Mutating an antibody Fv against glycine cleavage system H protein

The target was the glycine cleavage system H protein from Bacteroidota.

Target sequence: MKYSKEHTWVTIEGDTATVGISHFAQQQLGDIVYVDVESVGTTLAQDAIFGTIEAIKTVSDLFMPIAGEVVAFNEELLQHPEKVNKHPYTEGWIIKIKPTQPQEYDLLLSEEEYNELYAQV

Starting antibody Fv: VH: EVQLVESGGGLVQPGGSLKLSCAASGFTFSDSYMNWVRQAPGKGLEWVARIRNKLYNYDTYYADSVKDRFTISRDDSKNTAYLQMNNLKTEDTAVYYCARIEYEFLGQTIYWGQGTLVTVSS VL: QTVVTQEPSLTVSPGGTVTLTCGSSTGAVGGGYLENWVQQKPGQAPRGLIGSTRNRESGTPARFSGSLLGGKAALTLSGVQPEDEAEYYCLLYYGSLYVFGGGTKLTVL

In silico complex, binder last:
């Protein structure tokens, strides 16, 4: 699992990657009430916006950790957006993608590096 | 207000040693990571060393140019970071800055000291 | 060893627009790198401008904007002022280390 500076995580299994937001990010946002992804079927570059996430008092953009074709949205989040808060790395996944530039993954933050920067207090 | 004040610079001969200090105030020093950055006369900025906090066992990292010659350390009870410089070379002549990089959810801020001059000359 | 590359110098007229770039020898600059832009005027300590790609530090004028452009970090100055004449450094985070670029000398003519 690796992380972007925009607080998205990514895991790659075969030709498919799964993307969500970090535990730190969901803590900073607070209770999630809506996740909007209209990018399924499109190919997006690294750091492009793939959707938005709405907490009670704020809306935040969701950024691609690596370039890829967005192939699925977690539709359970339409009825149960709190899964992003409760299980951000498992049931709270947001999109699945087919990476188009898989070498970008190697340059992302490791879990140790990400936690060092954002979880140090 | 965050303040970083370097001291301990001066003139030293090649092969000599010098210890720099960075006195910090205006933030929780014990939670922060600390850095040294240097700038040789007429040259660009060069990151030199970093020290983590107690949570990460005060782990240290060095640029290749100073590895095994320089040691970064800290004393949390005195809110002070240090740079012990051994086996100094003429290319180590620089202004040495203490720096703190603060990571926030939406960005980061670099706080800089005013620098202390180290001259390594015969 | 990671090498961070910037244009050695750029010139812009007052009121003009200029973009400075920052590339890495390890590949495209993107989601994992932490980009800072730092300004330094002659005889002064460095000053942070942009933290984490696009986020202006407190006191950074709105004419400074950060972005990613073609696998590089970019600093764009729109409506350049004479006081923007300075040296600009990018700072990248890689493998628990920080690496500065060589700096860009911006001349305002």

Every structure and binding outcome here was computed, and none was measured.

In the first variant, heavy-chain Phe105 to Leu and Gly107 to Ser (numbering each chain sequentially), the predicted interaction was weakened. In CDR-H3, Phe105 had packed against target His7, Phe24, Ala25, Gln28 and Leu29. Leucine made only a backbone hydrogen bond to target Gln28, and heavy-chain position 107 had no steady contact either way. Losing the broad ring was the likely cost, and the starting design remained the incumbent.

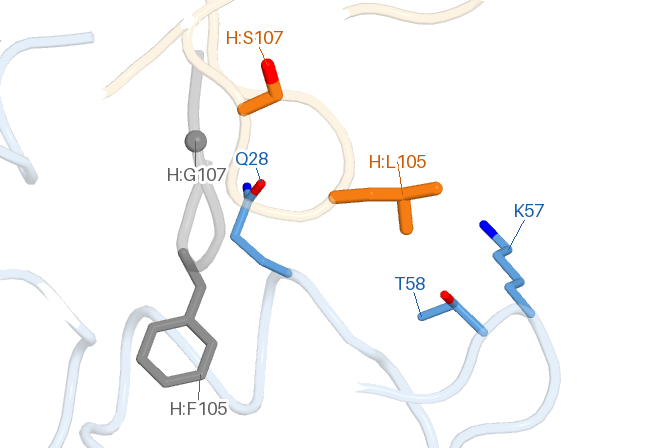
Heavy-chain Phe105 to Leu and Gly107 to Ser, with old side chains in gray overlaid on new in orange, and target Gln28, Lys57 and Thr58 in blue. Here and below, any dashes link polar atoms that lie close in one sampled model; a bond that most other predictions lack is treated as absent in the text.

Changing heavy-chain Tyr33 to Asn and Phe105 to Val hurt predicted binding. Asn33 lost the tyrosine's hydrogen bond and packing with target Glu116, while Val105 reached only Leu29 of the ring's former target patch. The pose shifted, and despite some new contacts, heavy-chain Arg52 lost its salt bridge to target Glu116. Both replacements may have been too short.

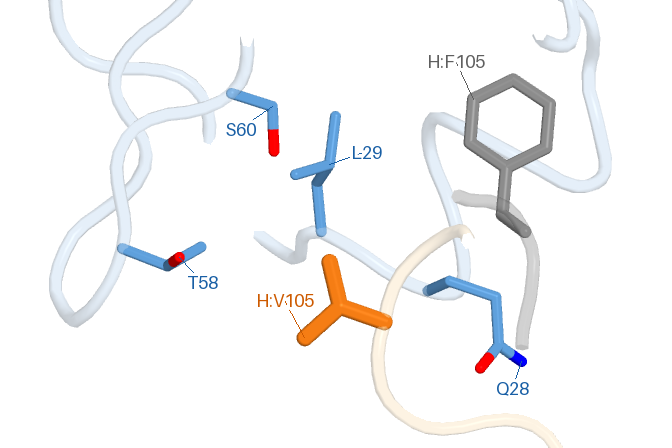
Heavy-chain Phe105 to Val, overlaid near target Gln28, Leu29, Thr58 and Ser60.

When light-chain Tyr33 to Leu and Gly95 to Asn were introduced, predicted binding improved. Tyr33 in CDR-L1 had only grazed target Lys5, whereas Leu33 hydrogen-bonded to it through the backbone and packed against target Leu107, as light-chain Tyr94 now did too. Asn95, like the glycine, hardly met target Glu113. The contacts suggested a better-seated CDR-L1, and both mutations entered the incumbent.

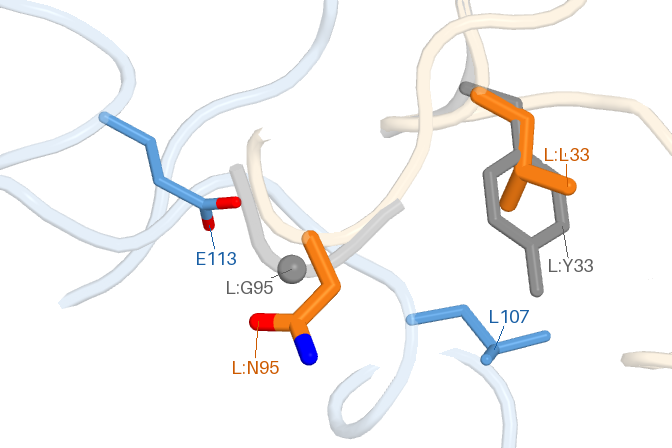
Light-chain Tyr33 to Leu and Gly95 to Asn, with target Leu107 and Glu113.

Heavy-chain Glu104 to Gly and Gln108 to Ser appeared to improve modelled binding, and both were carried forward. Neither CDR-H3 position did more than brush the target before or after, so their contacts did not explain the gain. Elsewhere, the light-chain Ser96 backbone gained a hydrogen bond to target Glu113. Added flexibility, or less negative charge facing an acidic target, may have helped.

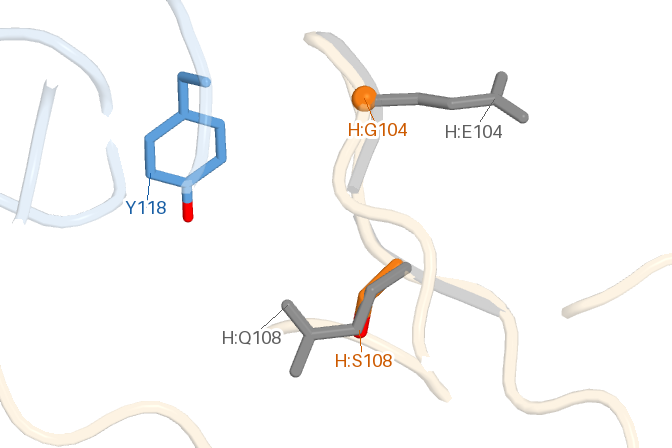
Heavy-chain Glu104 to Gly and Gln108 to Ser, with target Tyr118.

In the variant combining heavy-chain Arg52 to Glu with light-chain Gly32 to Asp and Leu34 to Asp, the predicted interaction was greatly weakened, and no reliable pose emerged. Arg52 had formed salt bridges with target Glu112 and Glu116, Leu34 had packed against target Lys5 and Leu109, and Gly32 had skimmed target Leu107 to Leu109. The new carboxylates probably faced repelling acids or nonpolar surface.

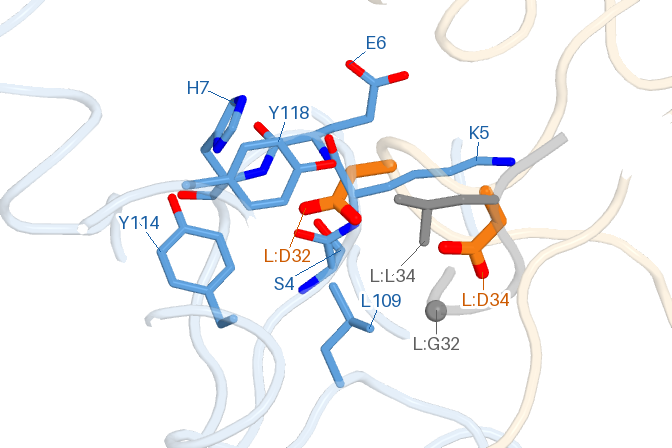
Light-chain Leu34 to Asp and Gly32 to Asp, laid onto the earlier pose near target Lys5, Glu6 and Leu109.

Changing heavy-chain Tyr103 to Ile and light-chain Glu35 to Tyr badly hurt predicted binding. Tyr103 had rested on target Leu117 and Tyr118, and Glu35 had formed a salt bridge with target Lys5. The variant could not be placed with confidence, but giving up an aromatic face and a charge pair together was a plausible cause.

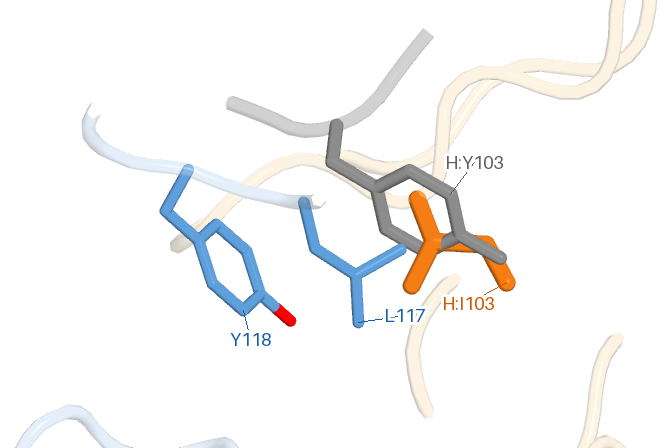
Heavy-chain Tyr103 to Ile, laid onto the earlier pose beside target Leu117 and Tyr118.

When heavy-chain Asn53 to Asp and Tyr56 to Leu were introduced, predicted binding fell sharply, leaving the pose uncertain. In CDR-H2, Asn53 had scarcely reached target Gln120, but Tyr56 had lain against target Glu116 and hydrogen-bonded to its backbone. A leucine side chain cannot make that bond, and aspartate added negative charge near an acidic helix. Either could have been responsible.

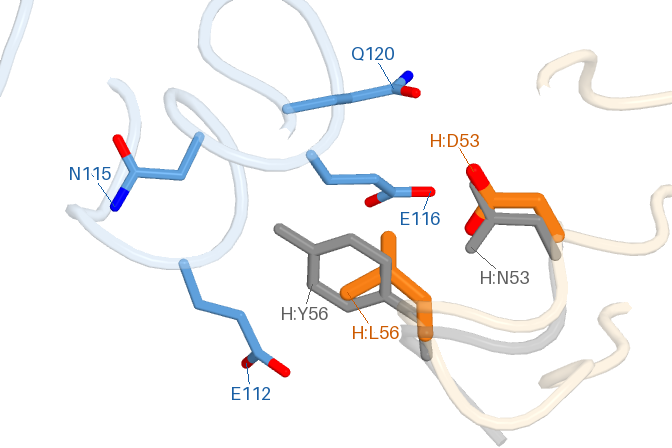
Heavy-chain Tyr56 to Leu and Asn53 to Asp, laid onto the earlier pose near target Asn115, Glu116 and Gln120.

Heavy-chain Tyr33 to Arg, with light-chain Ser52 to Ile and Asn55 to His, appeared to improve computed binding. Arg33 in CDR-H1 gave up target Gln120 but kept the tyrosine's contacts with target Glu116 and added a salt bridge to it. It also packed against target Leu117 and bonded to its backbone. Ile52 leaned on target Lys5, which serine had only grazed, while His55 made no steady contact. Arginine's charge and hydrogen-bond donors seemed well suited to the end of an acidic helix, although its effect was not isolated. All three mutations joined the incumbent.

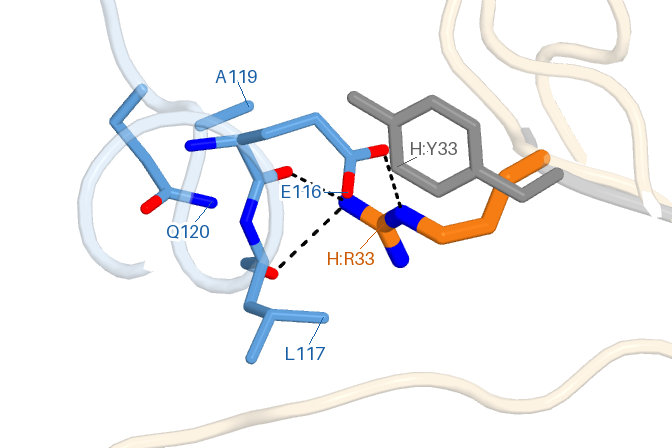
Heavy-chain Tyr33 to Arg, with target Glu116, Leu117, Ala119 and Gln120.

In the variant carrying heavy-chain Arg33 to Asn with light-chain Leu34 to Gln and Tyr94 to Asn, the predicted interaction was much weaker, with no dependable pose. Arg33 had held target Glu116 and Leu117, Leu34 had covered target Lys5 and Leu109, and Tyr94 had met target Leu107. Neutral amides presumably replaced neither the charge nor the nonpolar surface.

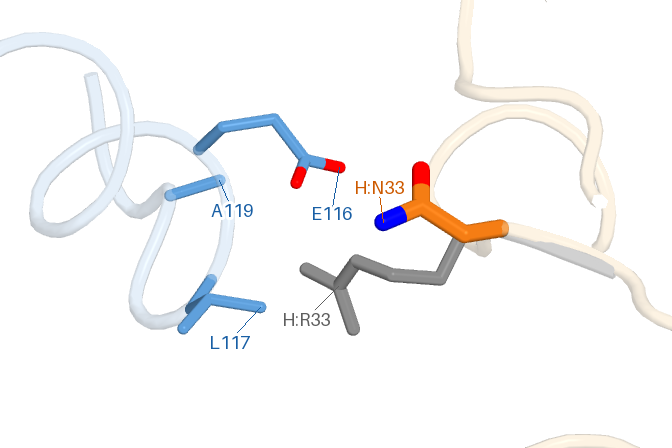
Heavy-chain Arg33 to Asn, laid onto the earlier pose near target Glu116, Leu117 and Ala119.

Changing light-chain Gly30 to Ala and Leu34 to Ala hurt predicted binding. Position 30 made only glancing contact in either form. Ala34, however, lost the leucine's packing against target Leu109 and hardly reached target Lys5, suggesting that a methyl group was too small to fill this space.

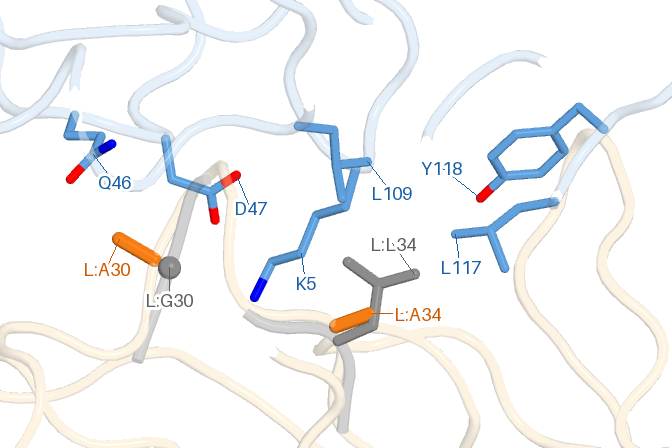
Light-chain Leu34 to Ala and Gly30 to Ala, with target Lys5, Gln46 and Leu109.

When heavy-chain Arg33 to Tyr and Gly104 to Ser were introduced, predicted binding weakened. The restored tyrosine regained target Gln120 but lost target Leu117 and the salt bridge to target Glu116. Heavy-chain Arg52 also lost its bridge to target Glu112. Ser104 stayed as peripheral as glycine, so the result supported arginine at position 33, though serine might also have altered CDR-H3.

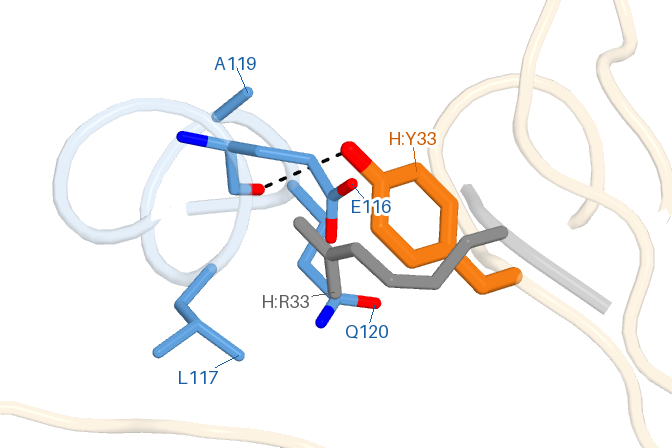
Heavy-chain Arg33 to Tyr, with target Glu116, Leu117, Ala119 and Gln120.

Light-chain Leu33 to Trp and Tyr94 to Met appeared to impair modelled binding. Trp33 kept the backbone hydrogen bond to target Lys5, by then the leucine's only steady contact. Met94 in CDR-L3 merely brushed target Leu107, where tyrosine had packed. A flexible side chain may have substituted poorly for the flat ring, although tryptophan's bulk could also have contributed.

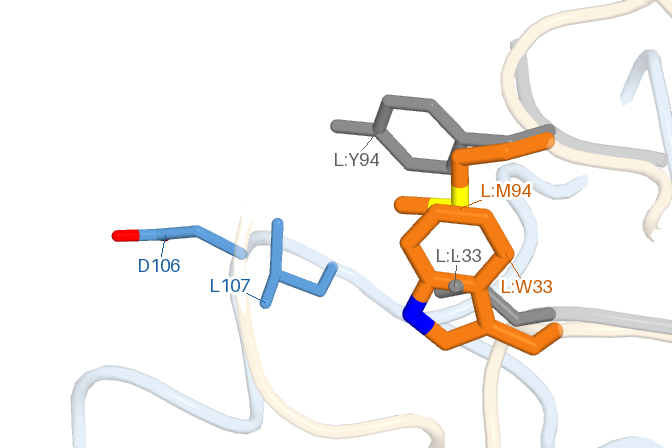
Light-chain Leu33 to Trp and Tyr94 to Met, with target Asp106 and Leu107.

In the light-chain Gly30 to Leu, Leu33 to Glu and Arg54 to Lys variant, the predicted interaction was weakened. Leu30 gained packing against target Gln46 and a backbone hydrogen bond to target Lys5, and Glu33 kept its own backbone bond. In CDR-L2, however, Lys54 lost arginine's salt bridge to target Glu6 and most of its contact with target Phe63. Keeping the charge apparently did not preserve the reach.

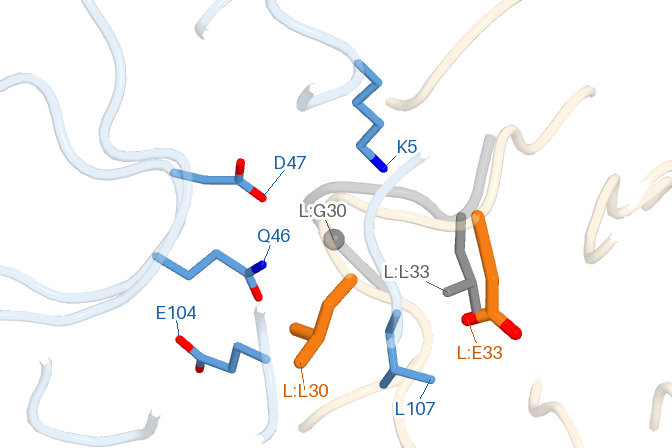
Light-chain Gly30 to Leu and Leu33 to Glu, with target Lys5, Gln46 and Leu107.

Changing light-chain Leu33 to Ile, Glu35 to Arg and Tyr93 to Gln severely hurt predicted binding, and the complex could not be modelled reliably. The Leu33 backbone and Glu35 carboxylate had both engaged target Lys5. Tyr93 had packed against target Leu109 and Leu117 and hydrogen-bonded to target Glu113. Arginine probably repelled the lysine, and losing the ring may have added to the cost.

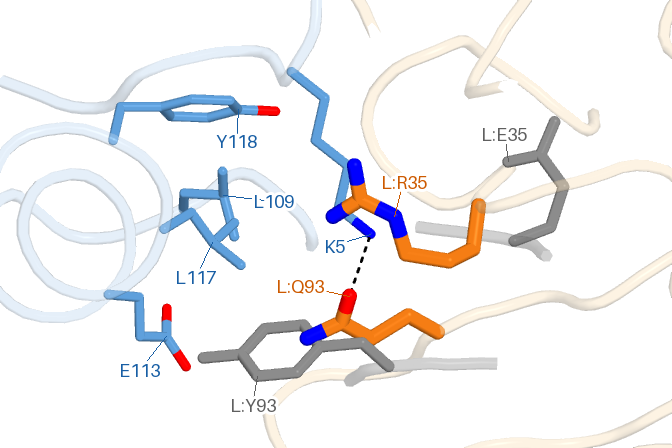
Light-chain Tyr93 to Gln and Glu35 to Arg, laid onto the earlier pose near target Lys5, Glu113 and Leu117.

When light-chain Gly31 to Ser and Thr53 to Val were introduced, predicted binding declined. Ser31 added a side-chain hydrogen bond to target Asp47 but lost glycine's backbone pairing with target Lys5. Light-chain Leu33 and Leu34 also let go of that lysine, and Val53 lost threonine's faint contacts. New contacts elsewhere seemingly could not offset the loosened hold of CDR-L1.

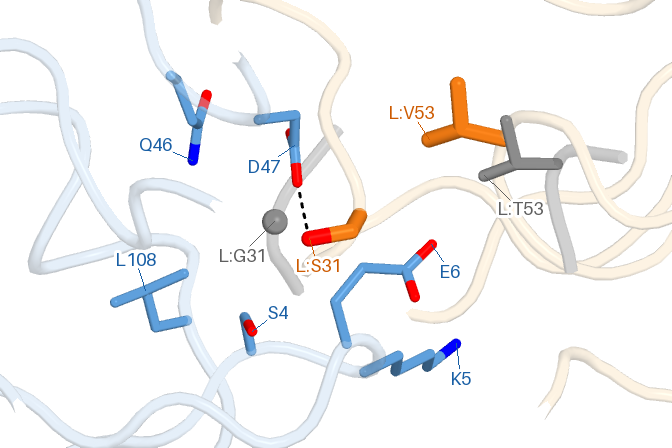
Light-chain Gly31 to Ser and Thr53 to Val, with target Lys5, Glu6 and Asp47.

Light-chain Leu33 to Phe and Glu35 to Arg appeared to impair computed binding greatly, yielding no trustworthy pose. Both original residues had bonded to target Lys5. Light-chain Tyr93 was intact this time, which strengthened the case against reversing the charge at position 35, though the phenylalanine could not be ruled out.

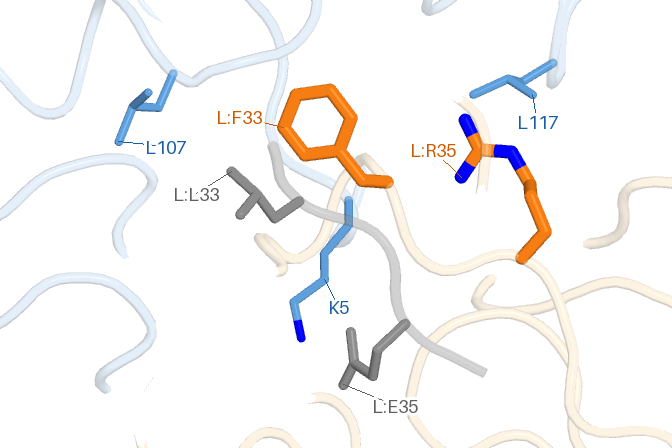
Light-chain Leu33 to Phe and Glu35 to Arg, laid onto the earlier pose near target Lys5, Leu107 and Leu117.

In the variant combining heavy-chain Arg50 to Tyr and Leu55 to Tyr with light-chain Gly32 to Phe, the predicted interaction was weakened. From positions that had contributed little, Tyr55 reached target Val121 and Phe32 packed against target Leu107 and Leu108. But Tyr50 lost the salt bridge to target Glu116, and heavy-chain Arg33 lost its bonds to the target backbone and its packing against target Leu117. Extra contact at the edges apparently did not repay those losses.

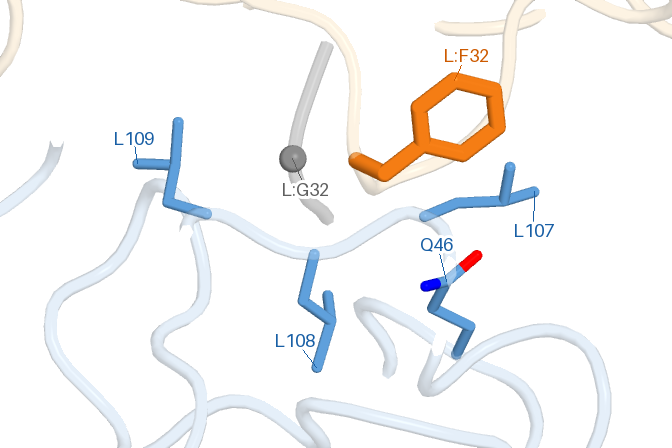
Light-chain Gly32 to Phe, with target Gln46, Leu107, Leu108 and Leu109.

The best design overall carried heavy-chain Tyr33 to Arg, Glu104 to Gly and Gln108 to Ser, with light-chain Tyr33 to Leu, Ser52 to Ile, Asn55 to His and Gly95 to Asn. It had a confidently modelled interface and was predicted to bind far better than the starting Fv.

Final sequence: VH: EVQLVESGGGLVQPGGSLKLSCAASGFTFSDSRMNWVRQAPGKGLEWVARIRNKLYNYDTYYADSVKDRFTISRDDSKNTAYLQMNNLKTEDTAVYYCARIEYGFLGSTIYWGQGTLVTVSS VL: QTVVTQEPSLTVSPGGTVTLTCGSSTGAVGGGLLENWVQQKPGQAPRGLIGITRHRESGTPARFSGSLLGGKAALTLSGVQPEDEAEYYCLLYYNSLYVFGGGTKLTVL

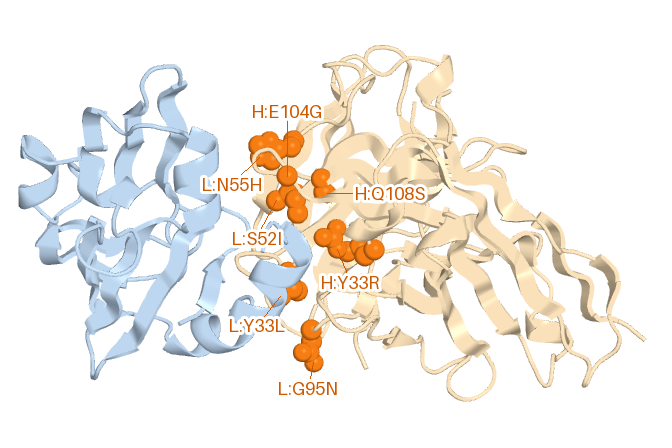
The whole final complex, with the target in pale blue, the binder in pale orange and the mutated side chains as orange spheres.

The predictions favored positive charge facing the target's acidic helix, with heavy-chain Arg33, Arg50 and Arg52 converging on target Glu116 and heavy-chain Tyr56 bonding to the backbone there. Around target Lys5 they favored an acid at light-chain position 35, aliphatic packing from light-chain Leu34 and Ile52, and backbone hydrogen bonds from light-chain Gly31 and Leu33, with light-chain Arg54 reaching target Glu6. Aromatic rings were preferred on the nonpolar patches: heavy-chain Phe105 around target Phe24 and Leu29, heavy-chain Tyr103 on target Leu117 and Tyr118, and light-chain Tyr93 and Tyr94 over target Leu109 and Leu107.

The predictions disfavored reversing those charges, adding acids to CDR-H2, shrinking the packing residues, and trading central salt bridges or backbone bonds for peripheral contacts. Because every variant combined mutations, each preference at a single position remained an inference.